Engineer: The site is a pair of helices where a few nonpolar side chains lie among lysines and glutamates. How does a nanobody cover greasy patches with so much charge around them?

Analyst: That is the problem posed by DNA recombination-mediator protein A from Rhodovirinae. All structures and binding effects here are computed predictions rather than laboratory measurements.

Engineer: The target sequence is: MTKELTYAGIGARRTPIQYRTSMEKAASSLAKMGFILHSGAAQGADESFELGCNSVQGRKRIFLPFKGFRRHQSEYCNPSKEARIIASTFHPNWENVGNTGRNFHARNVYQVLGFDMRTPVCFVLCWTPNGKHVGGTGQALRMADHYEIPILNFAIHSQEEISERILEIYERNTE

The starting nanobody, our first reference, is: QVQLQESGGGLVQAGGSLRLSCAASGNLSSIYVVGWYRQAPGKEREFVAAILRSGRAFYADSVKGRFTISRDNAKNTVYLQMNSLKPEDTAVYYCASFLLLYWGQGTQVTVSS

Structure prediction before any mutation:
């Protein structure tokens, strides 16, 4: 059975510049290994992953909270009711999230679980402050933990740790 | 800035062997993971093999059992031994630091049928 190689390239909108540079380089390398980027076109981390992926004409799926978000051309938009339900499970204060915010969290479901919500990515690559599950990205990371999807975070993992883990995942999924 | 230089490419008949070398002009011991990638005409660049500083090696499925990557830190060099070469292995081969992308210039490998 040939499994599609995917990863979620996500993280905080205020990801520091040195990590954004690392994200661009990682996205380029992962594309050359045949990984498909899942991301959400947000400022900071998402944009950095997409820039790196584009630089080598890599494959990507960009999930938007609504059509035309940040003038992005992706047709993966308008998150479903099922995606919203899944998102609510991993947000600690869902009832106080407005409709627009709920769309952002529902979009995150696709980043991690795929557009069919049944095909989890092979891993999440991200940056968050101190490596914690915080901010808008925190909801996606809690979901990844629940589904036992490996999370590799530039804030707490060395480049060697990230590289070794990605290579192990690659090997397992291409045997 | 680290520079990588590939050598050892050339023309070889199917079934033959070549050994590629990747010499680092900087401190190779500071590069934890070195990889080989290749790009055939009209195709996207693809992963071939990688080696950690520890010596643990990883391979693309298409080259397992035929290619061996090795690392000699004393010589500041990574090697790719390519055996049982096939025409499908024809490509420009690039040495690179994995995820930090210090790329070499590439070396052409051509496998005739």
């Amino acid at each position: 059975m040939t499994k599609e190689l995917t990863y979620a390239g996500i993280g905080a909108r205020r990801t520091p510049i040195q990590y954004r540079t690392s994200m661009e380089k990682a996205a380029s390398s992962l594309a050359k290994m045949g990984f498909i980027l899942h991301s959400g076109a947000a400022q900071g981390a998402d944009e950095s992953f997409e820039l790196g992926c584009n630089s080598v004409q890599g494959r990507k799926r960009i999930f938007l909270p609504f059509k035309g978000f940040r003038r992005h051309q992706s047709e993966y938009c308008n998150p479903s009711k099922e995606a919203r339900i899944i998102a609510s499970t991993f947000h600690p204060n869902w009832e106080n999230v407005g409709n627009t915010g709920r769309n952002f969290h529902a979009r995150n479901v696709y980043q991690v679980l795929g557009f069919d919500m049944r095909t989890p990515v092979c891993f999440v690559l991200c940056w968050t402050p101190n490596g914690k599950h915080v901010g808008g990205t925190g909801q996606a990371l809690r979901m990844a933990d629940h589904y036992e999807i490996p999370i590799l975070n530039f804030a707490i993992h060395s480049q060697e740790e990230i590289s070794e883990r990605i290579l192990e995942i690659y090997e397992r999924n291409t045997e | 800035q680290v520079q990588l230089q590939e050598s050892g490419g050339g023309l070889v008949q199917a079934g033959g062997s070549l050994r590629l070398s990747c010499a680092a002009s900087g401190n190779l011991s500071s590069i934890y993971v070195v990889g080989w990638y290749r790009q055939a005409p009209g195709k996207e660049r693809e992963f071939v093999a990688a080696i950690l500083r520890s010596g643990r090696a990883f391979y693309a499925d298409s080259v397992k059992g035929r290619f061996t990557i090795s690392r000699d830190n004393a010589k500041n060099t990574v090697y790719l031994q390519m055996n049982s070469l096939k025409p499908e292995d024809t490509a420009v081969y690039y040495c690179a630091s994995f995820l930090l992308l210090y790329w070499g210039q590439g070396t052409q490998v051509t496998v005739s049928s």

Numbering is sequential along each chain, not by an antibody scheme. The binder's Tyr32, in CDR1, rests against target Glu160. With proline in place of Tyr32, is predicted binding stronger or weaker?

Analyst: Stronger, and this variant becomes the reference. Proline keeps the Glu160 contact, so the gain may come from stiffening the loop.

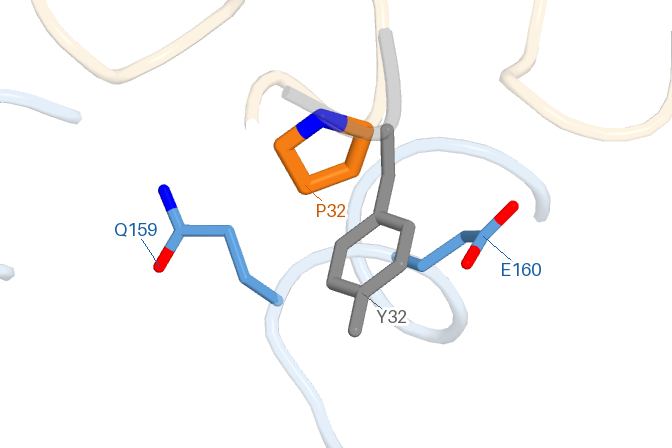
Proline in place of Tyr32 near target Gln159 and Glu160, with the old side chain gray, the new one orange and target residues blue. The close-ups each come from a single predicted structure, whose polar contacts are dashed; a bond that most other predictions lack is treated as absent in the text.

Engineer: In CDR3, Phe98 contacts target Met33, Ser163 and Leu167. With methionine in place of Phe98, how well does the nanobody bind?

Analyst: Far less well, by prediction, with no reliable docking. This version of the loop may need the rigid ring to bridge the helices.

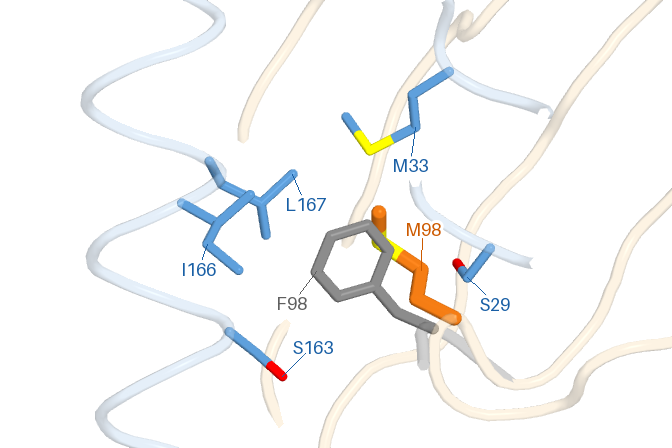
Methionine in place of Phe98, overlaid on the earlier pose near target Met33, Ser163 and Leu167.

Engineer: Take aspartate in place of Ala50 and tyrosine in place of both Ser54 and Leu101. In CDR2, Ala50 touches target Leu167 and Ser54 grazes Glu160; CDR3's Leu101 meets Lys25, Ser28 and Ser29. What happens to the complex's strength?

Analyst: It is predicted to fall sharply, leaving no dependable pose. A charge against the target's leucine could be costly, but the three substitutions cannot be separated.

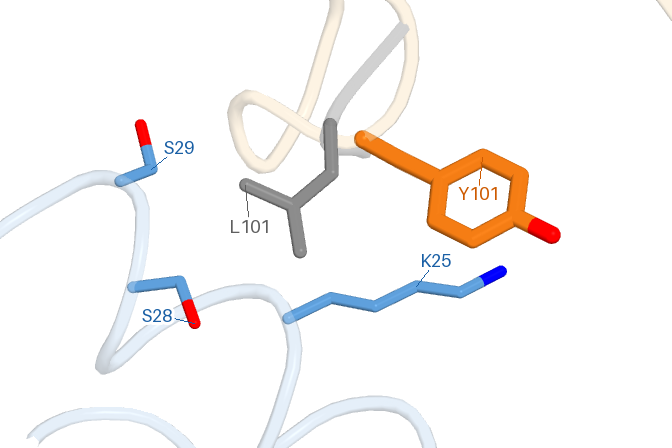
Tyrosine in place of Leu101, overlaid on the earlier pose near target Lys25, Ser28 and Ser29.

Engineer: Consider aspartate in place of Leu52, valine in place of Leu99 and phenylalanine in place of Leu101. Leu52 lies against target Glu164, while Leu99 touches Ala26 and Ser163, its backbone hydrogen-bonding to Ser29. Does affinity go up or down?

Analyst: Far down in the model, with no trustworthy placement. Repulsion between the aspartate and target Glu164 is one possible contributor.

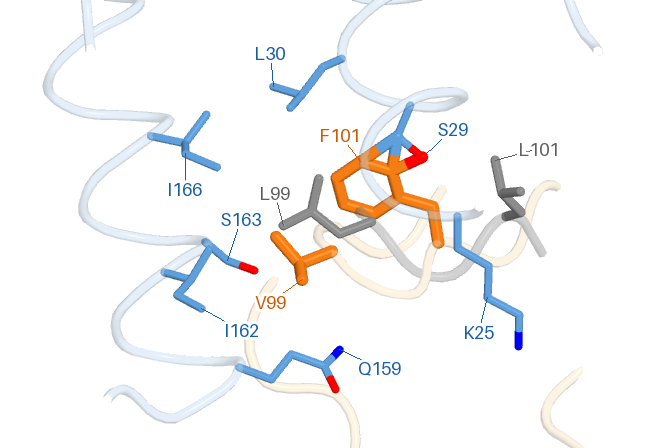
Valine in place of Leu99 and phenylalanine in place of Leu101, near target Lys25, Ser29 and Ser163.

Engineer: Should glutamine in place of Leu101, beside target Lys25, Ser28 and Ser29, go into affinity maturation?

Analyst: Yes; it boosts predicted binding and joins the reference. Glutamine still touches Lys25 and Ser28, and its amide probably suits these polar neighbours better than leucine does.

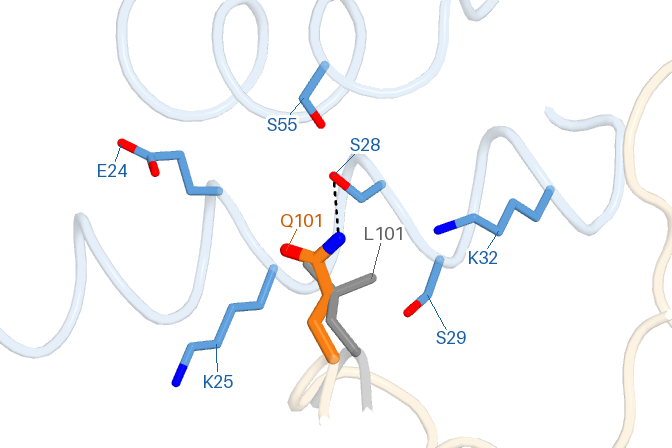
Glutamine in place of Leu101, near target Lys25, Ser28 and Ser29.

Engineer: Would tryptophan in place of Leu52, against target Glu164, make a stronger or weaker binder?

Analyst: Much weaker, computationally, with no convincing complex. The indole may be too bulky to fit against the helix.

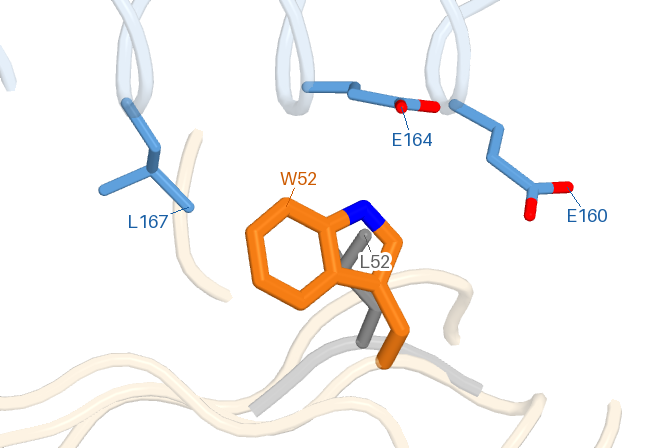
Tryptophan in place of Leu52, near target Glu160, Glu164 and Leu167.

Engineer: Now tyrosine in place of Leu52, lysine in place of Arg56 and asparagine in place of Gln101. Leu52 meets target Glu164, CDR2's Arg56 forms salt bridges with Glu164 and Glu168, and Gln101 touches Lys25 and Ser28. How well does this bind?

Analyst: Far less well, the prediction says, and its position is uncertain. The ring may crowd the helix, or lysine may span two carboxylates less well than arginine.

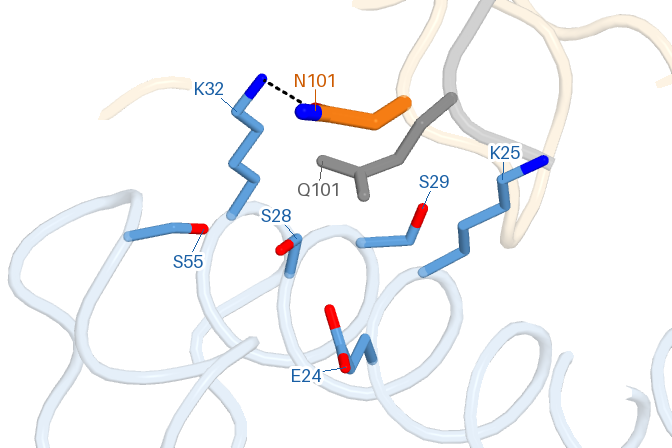
Asparagine in place of Gln101, near target Lys25 and Ser28.

Engineer: What do tryptophan in place of Leu99, isoleucine in place of Leu100 and proline in place of Gln101 do to the complex? Leu99 contacts target Ala26 and Ser163, Leu100 brushes Lys25 and Gln159, and Gln101 meets Lys25 and Ser28.

Analyst: They strengthen it in the model, and all three enter the reference. Trp99 reaches target Ser22, Ala26, Phe154, Gln159 and Ile162, hydrogen-bonding to Ser163 and the Gln159 backbone. Ile100 has no stable contact and Pro101 only skims Lys25. Filling the space between the helices with an indole is the likeliest explanation, though it is not isolated.

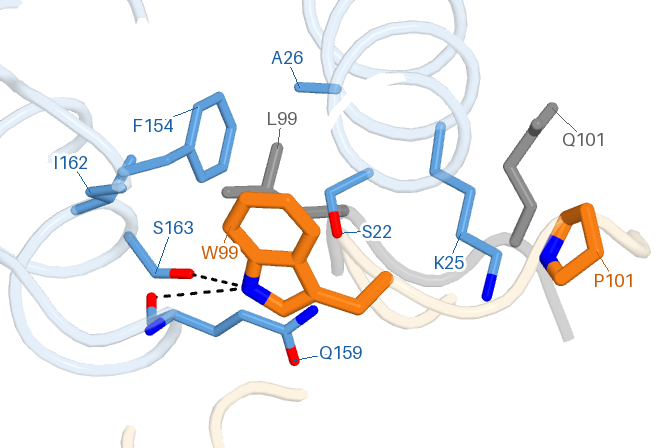
Tryptophan in place of Leu99 and proline in place of Gln101, near target Lys25, Phe154, Gln159 and Ser163.

Engineer: CDR2's Phe58 covers target Leu167, Glu168 and Glu171. Do tryptophan in place of Phe58 and methionine in place of Pro101, by target Lys25, push affinity up or down?

Analyst: Down, as modelled. Trp58 adds target Glu164, and Met101 touches Glu24, Lys25 and Ser28. However, the binder's Trp99 loses its hydrogen bond to Gln159, and Phe98 leaves Ala26 and Leu30. The added bulk may unseat CDR3.

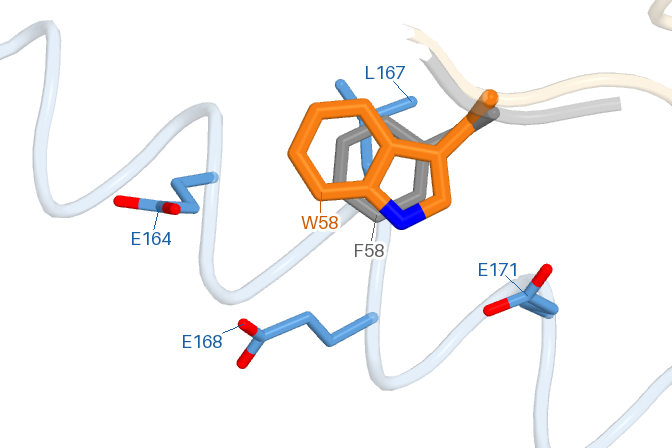
Tryptophan in place of Phe58, near target Glu164, Leu167, Glu168 and Glu171.

Engineer: Should we adopt threonine in place of Phe58, over that same target patch?

Analyst: No; it lowers predicted binding. Threonine hydrogen-bonds to target Glu171 but gives up Glu168, and framework Phe47 loses target Leu167. The new bond apparently cannot repay the lost coverage.

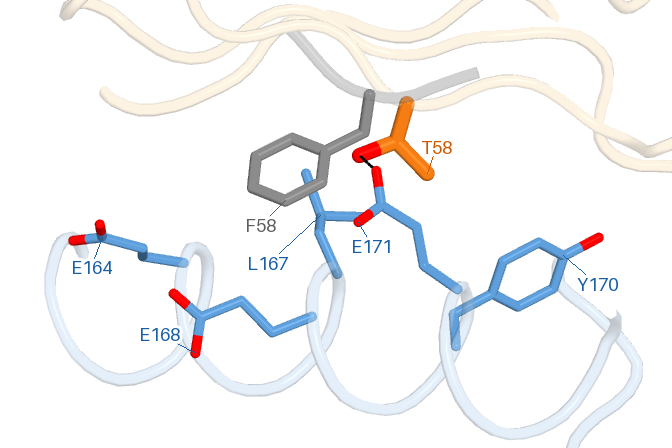
Threonine in place of Phe58, near target Leu167, Glu168 and Glu171.

Engineer: Take tyrosine in place of Pro32, leucine in place of Trp99 and isoleucine in place of Pro101. Pro32 touches target Glu160, Trp99 sits between the helices, and Pro101 skims Lys25. Stronger or weaker?

Analyst: Much weaker, by prediction. Tyr32 keeps target Glu160 and Ile101 meets Ser29, but Leu99 reaches only Ala26 and Ile162, without either hydrogen bond. That supports tryptophan's importance, although losing the prolines may also matter.

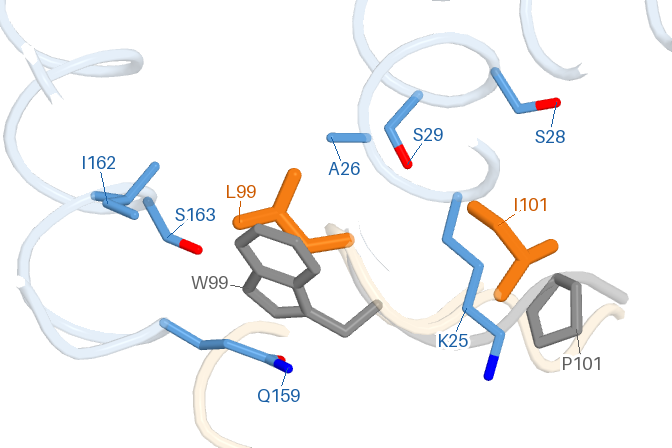
Leucine in place of Trp99 and isoleucine in place of Pro101, near target Ala26, Ser29 and Ile162.

Engineer: How well does it bind with lysine in place of Phe58, by target Leu167, Glu168 and Glu171?

Analyst: Far less well, computationally. Lysine touches Leu167 and Glu171 but forms no salt bridge, and the binder's Phe47 again loses Leu167. Covering that leucine seems to matter more than matching the nearby charge.

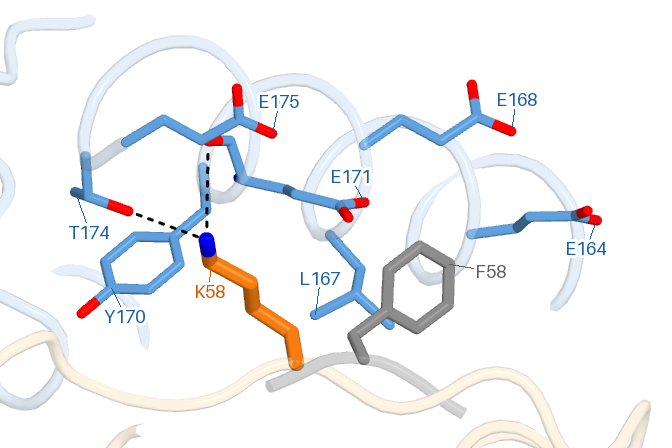
Lysine in place of Phe58, near target Leu167, Glu168 and Glu171.

Engineer: What does tyrosine in place of Phe58, on that patch, do to the complex?

Analyst: It weakens it in the model. The ring keeps all three neighbours, while the binder's Arg56 loses its packing against target Glu168. The hydroxyl may disturb that arrangement, but the contacts explain little.

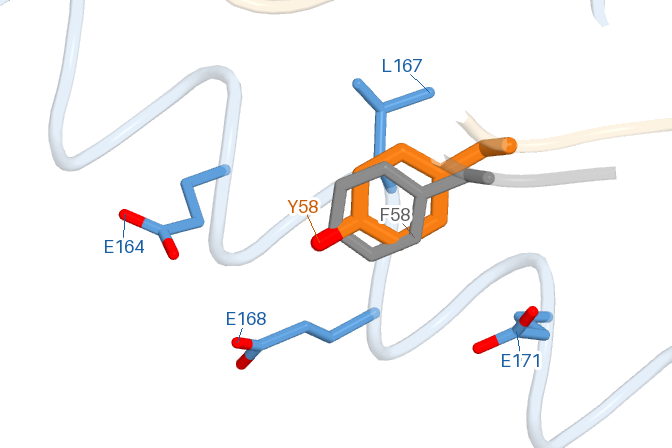
Tyrosine in place of Phe58, near target Glu164, Leu167, Glu168 and Glu171.

Engineer: Phe98 now contacts target Ala26, Ser29, Leu30, Met33 and Ile166, with a backbone hydrogen bond to Ser29, and Pro101 grazes Lys25. Do methionine in place of Phe98 and glutamine in place of Pro101 move affinity up or down?

Analyst: Up, as predicted, giving a new reference. Met98 touches target Ala26, Ser29 and Ile166, and Gln101 rests on Lys25. Methionine's earlier loss came in a different loop; perhaps Trp99 now supplies the anchor. Glutamine could also account for the gain.

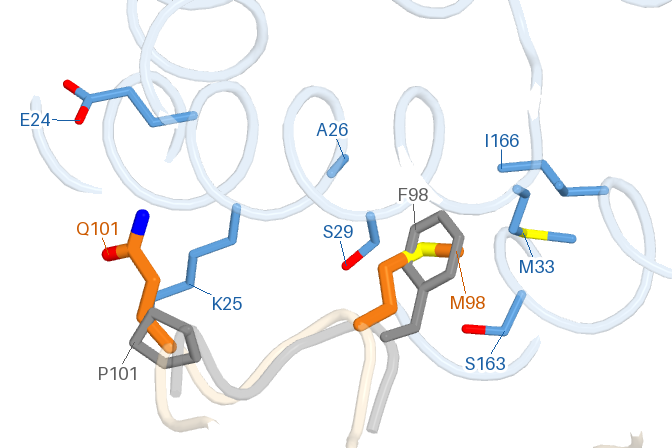
Methionine in place of Phe98 and glutamine in place of Pro101, near target Lys25, Ala26, Ser29 and Ile166.

Engineer: Should we adopt valine in place of both Ala50 and Leu52, with glutamine in place of Trp99? Ala50 touches target Leu167, Leu52 meets Ser163 and Glu164, and Trp99 retains its interhelical contacts.

Analyst: No; predicted binding drops steeply, with no settled pose. Losing the indole is a likely cause, though the branched valines may also fit poorly.

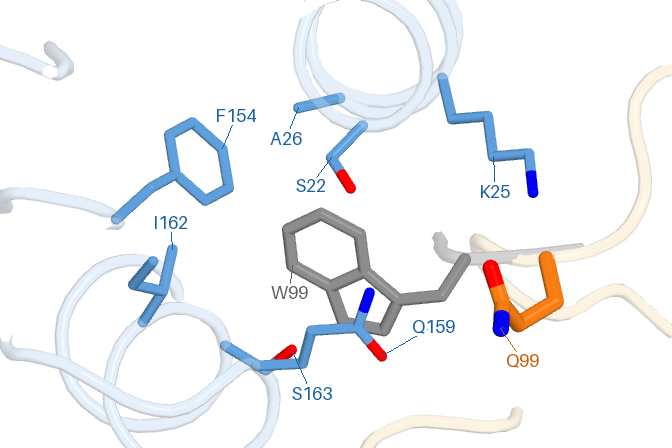
Glutamine in place of Trp99, overlaid on the earlier pose near target Ala26, Phe154, Gln159 and Ile162.

Engineer: With tyrosine in place of both Leu52, on target Ser163 and Glu164, and Phe58, on Leu167, Glu168 and Glu171, is it stronger or weaker?

Analyst: Much weaker in the model, without credible docking. Tyr58 alone cost less earlier, which suggests Tyr52 adds to the damage.

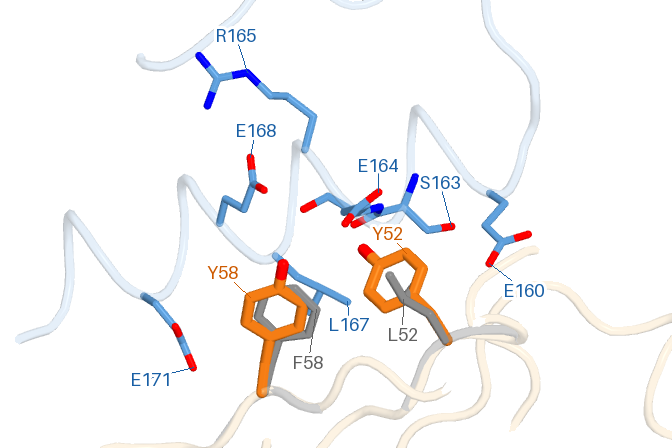
Tyrosine in place of Leu52 and Phe58, overlaid on the earlier pose near target Ser163, Glu164, Leu167 and Glu171.

Engineer: Which design comes out best?

Analyst: The one carrying Pro32, Met98, Trp99, Ile100 and Gln101. It is predicted to bind far better than the start, with a confidently modelled interface.

Its sequence is: QVQLQESGGGLVQAGGSLRLSCAASGNLSSIPVVGWYRQAPGKEREFVAAILRSGRAFYADSVKGRFTISRDNAKNTVYLQMNSLKPEDTAVYYCASMWIQYWGQGTQVTVSS

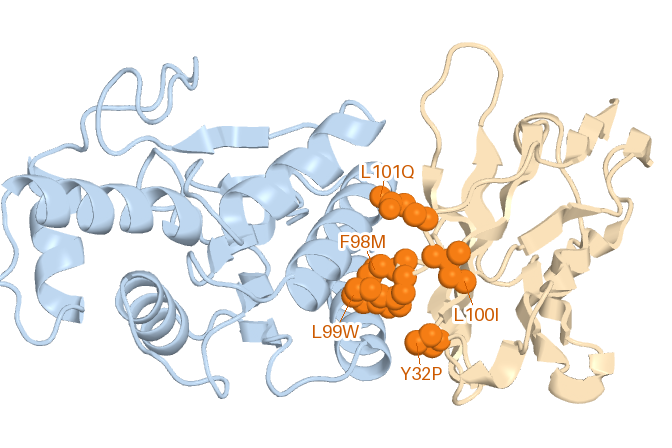
The final complex, with the target pale blue, the binder pale orange and side chains that differ from the start as orange spheres.

Engineer: What does this target want from a binder?

Analyst: The predictions favor tryptophan at binder position 99, packing and hydrogen-bonding between the helices, with methionine at 98 only in that remodelled loop. They favor proline at 32, polar glutamine at 101 by target Lys25, and phenylalanine at 58 over target Leu167. Ala50 and Leu52 fit against the acidic helix, where Arg56 pairs with target Glu164 and Glu168, although only position 52 of those three is varied alone. Avoid aromatic bulk at 52, polar or charged replacements at 58, and probably smaller side chains at 99 or acids at 50 and 52.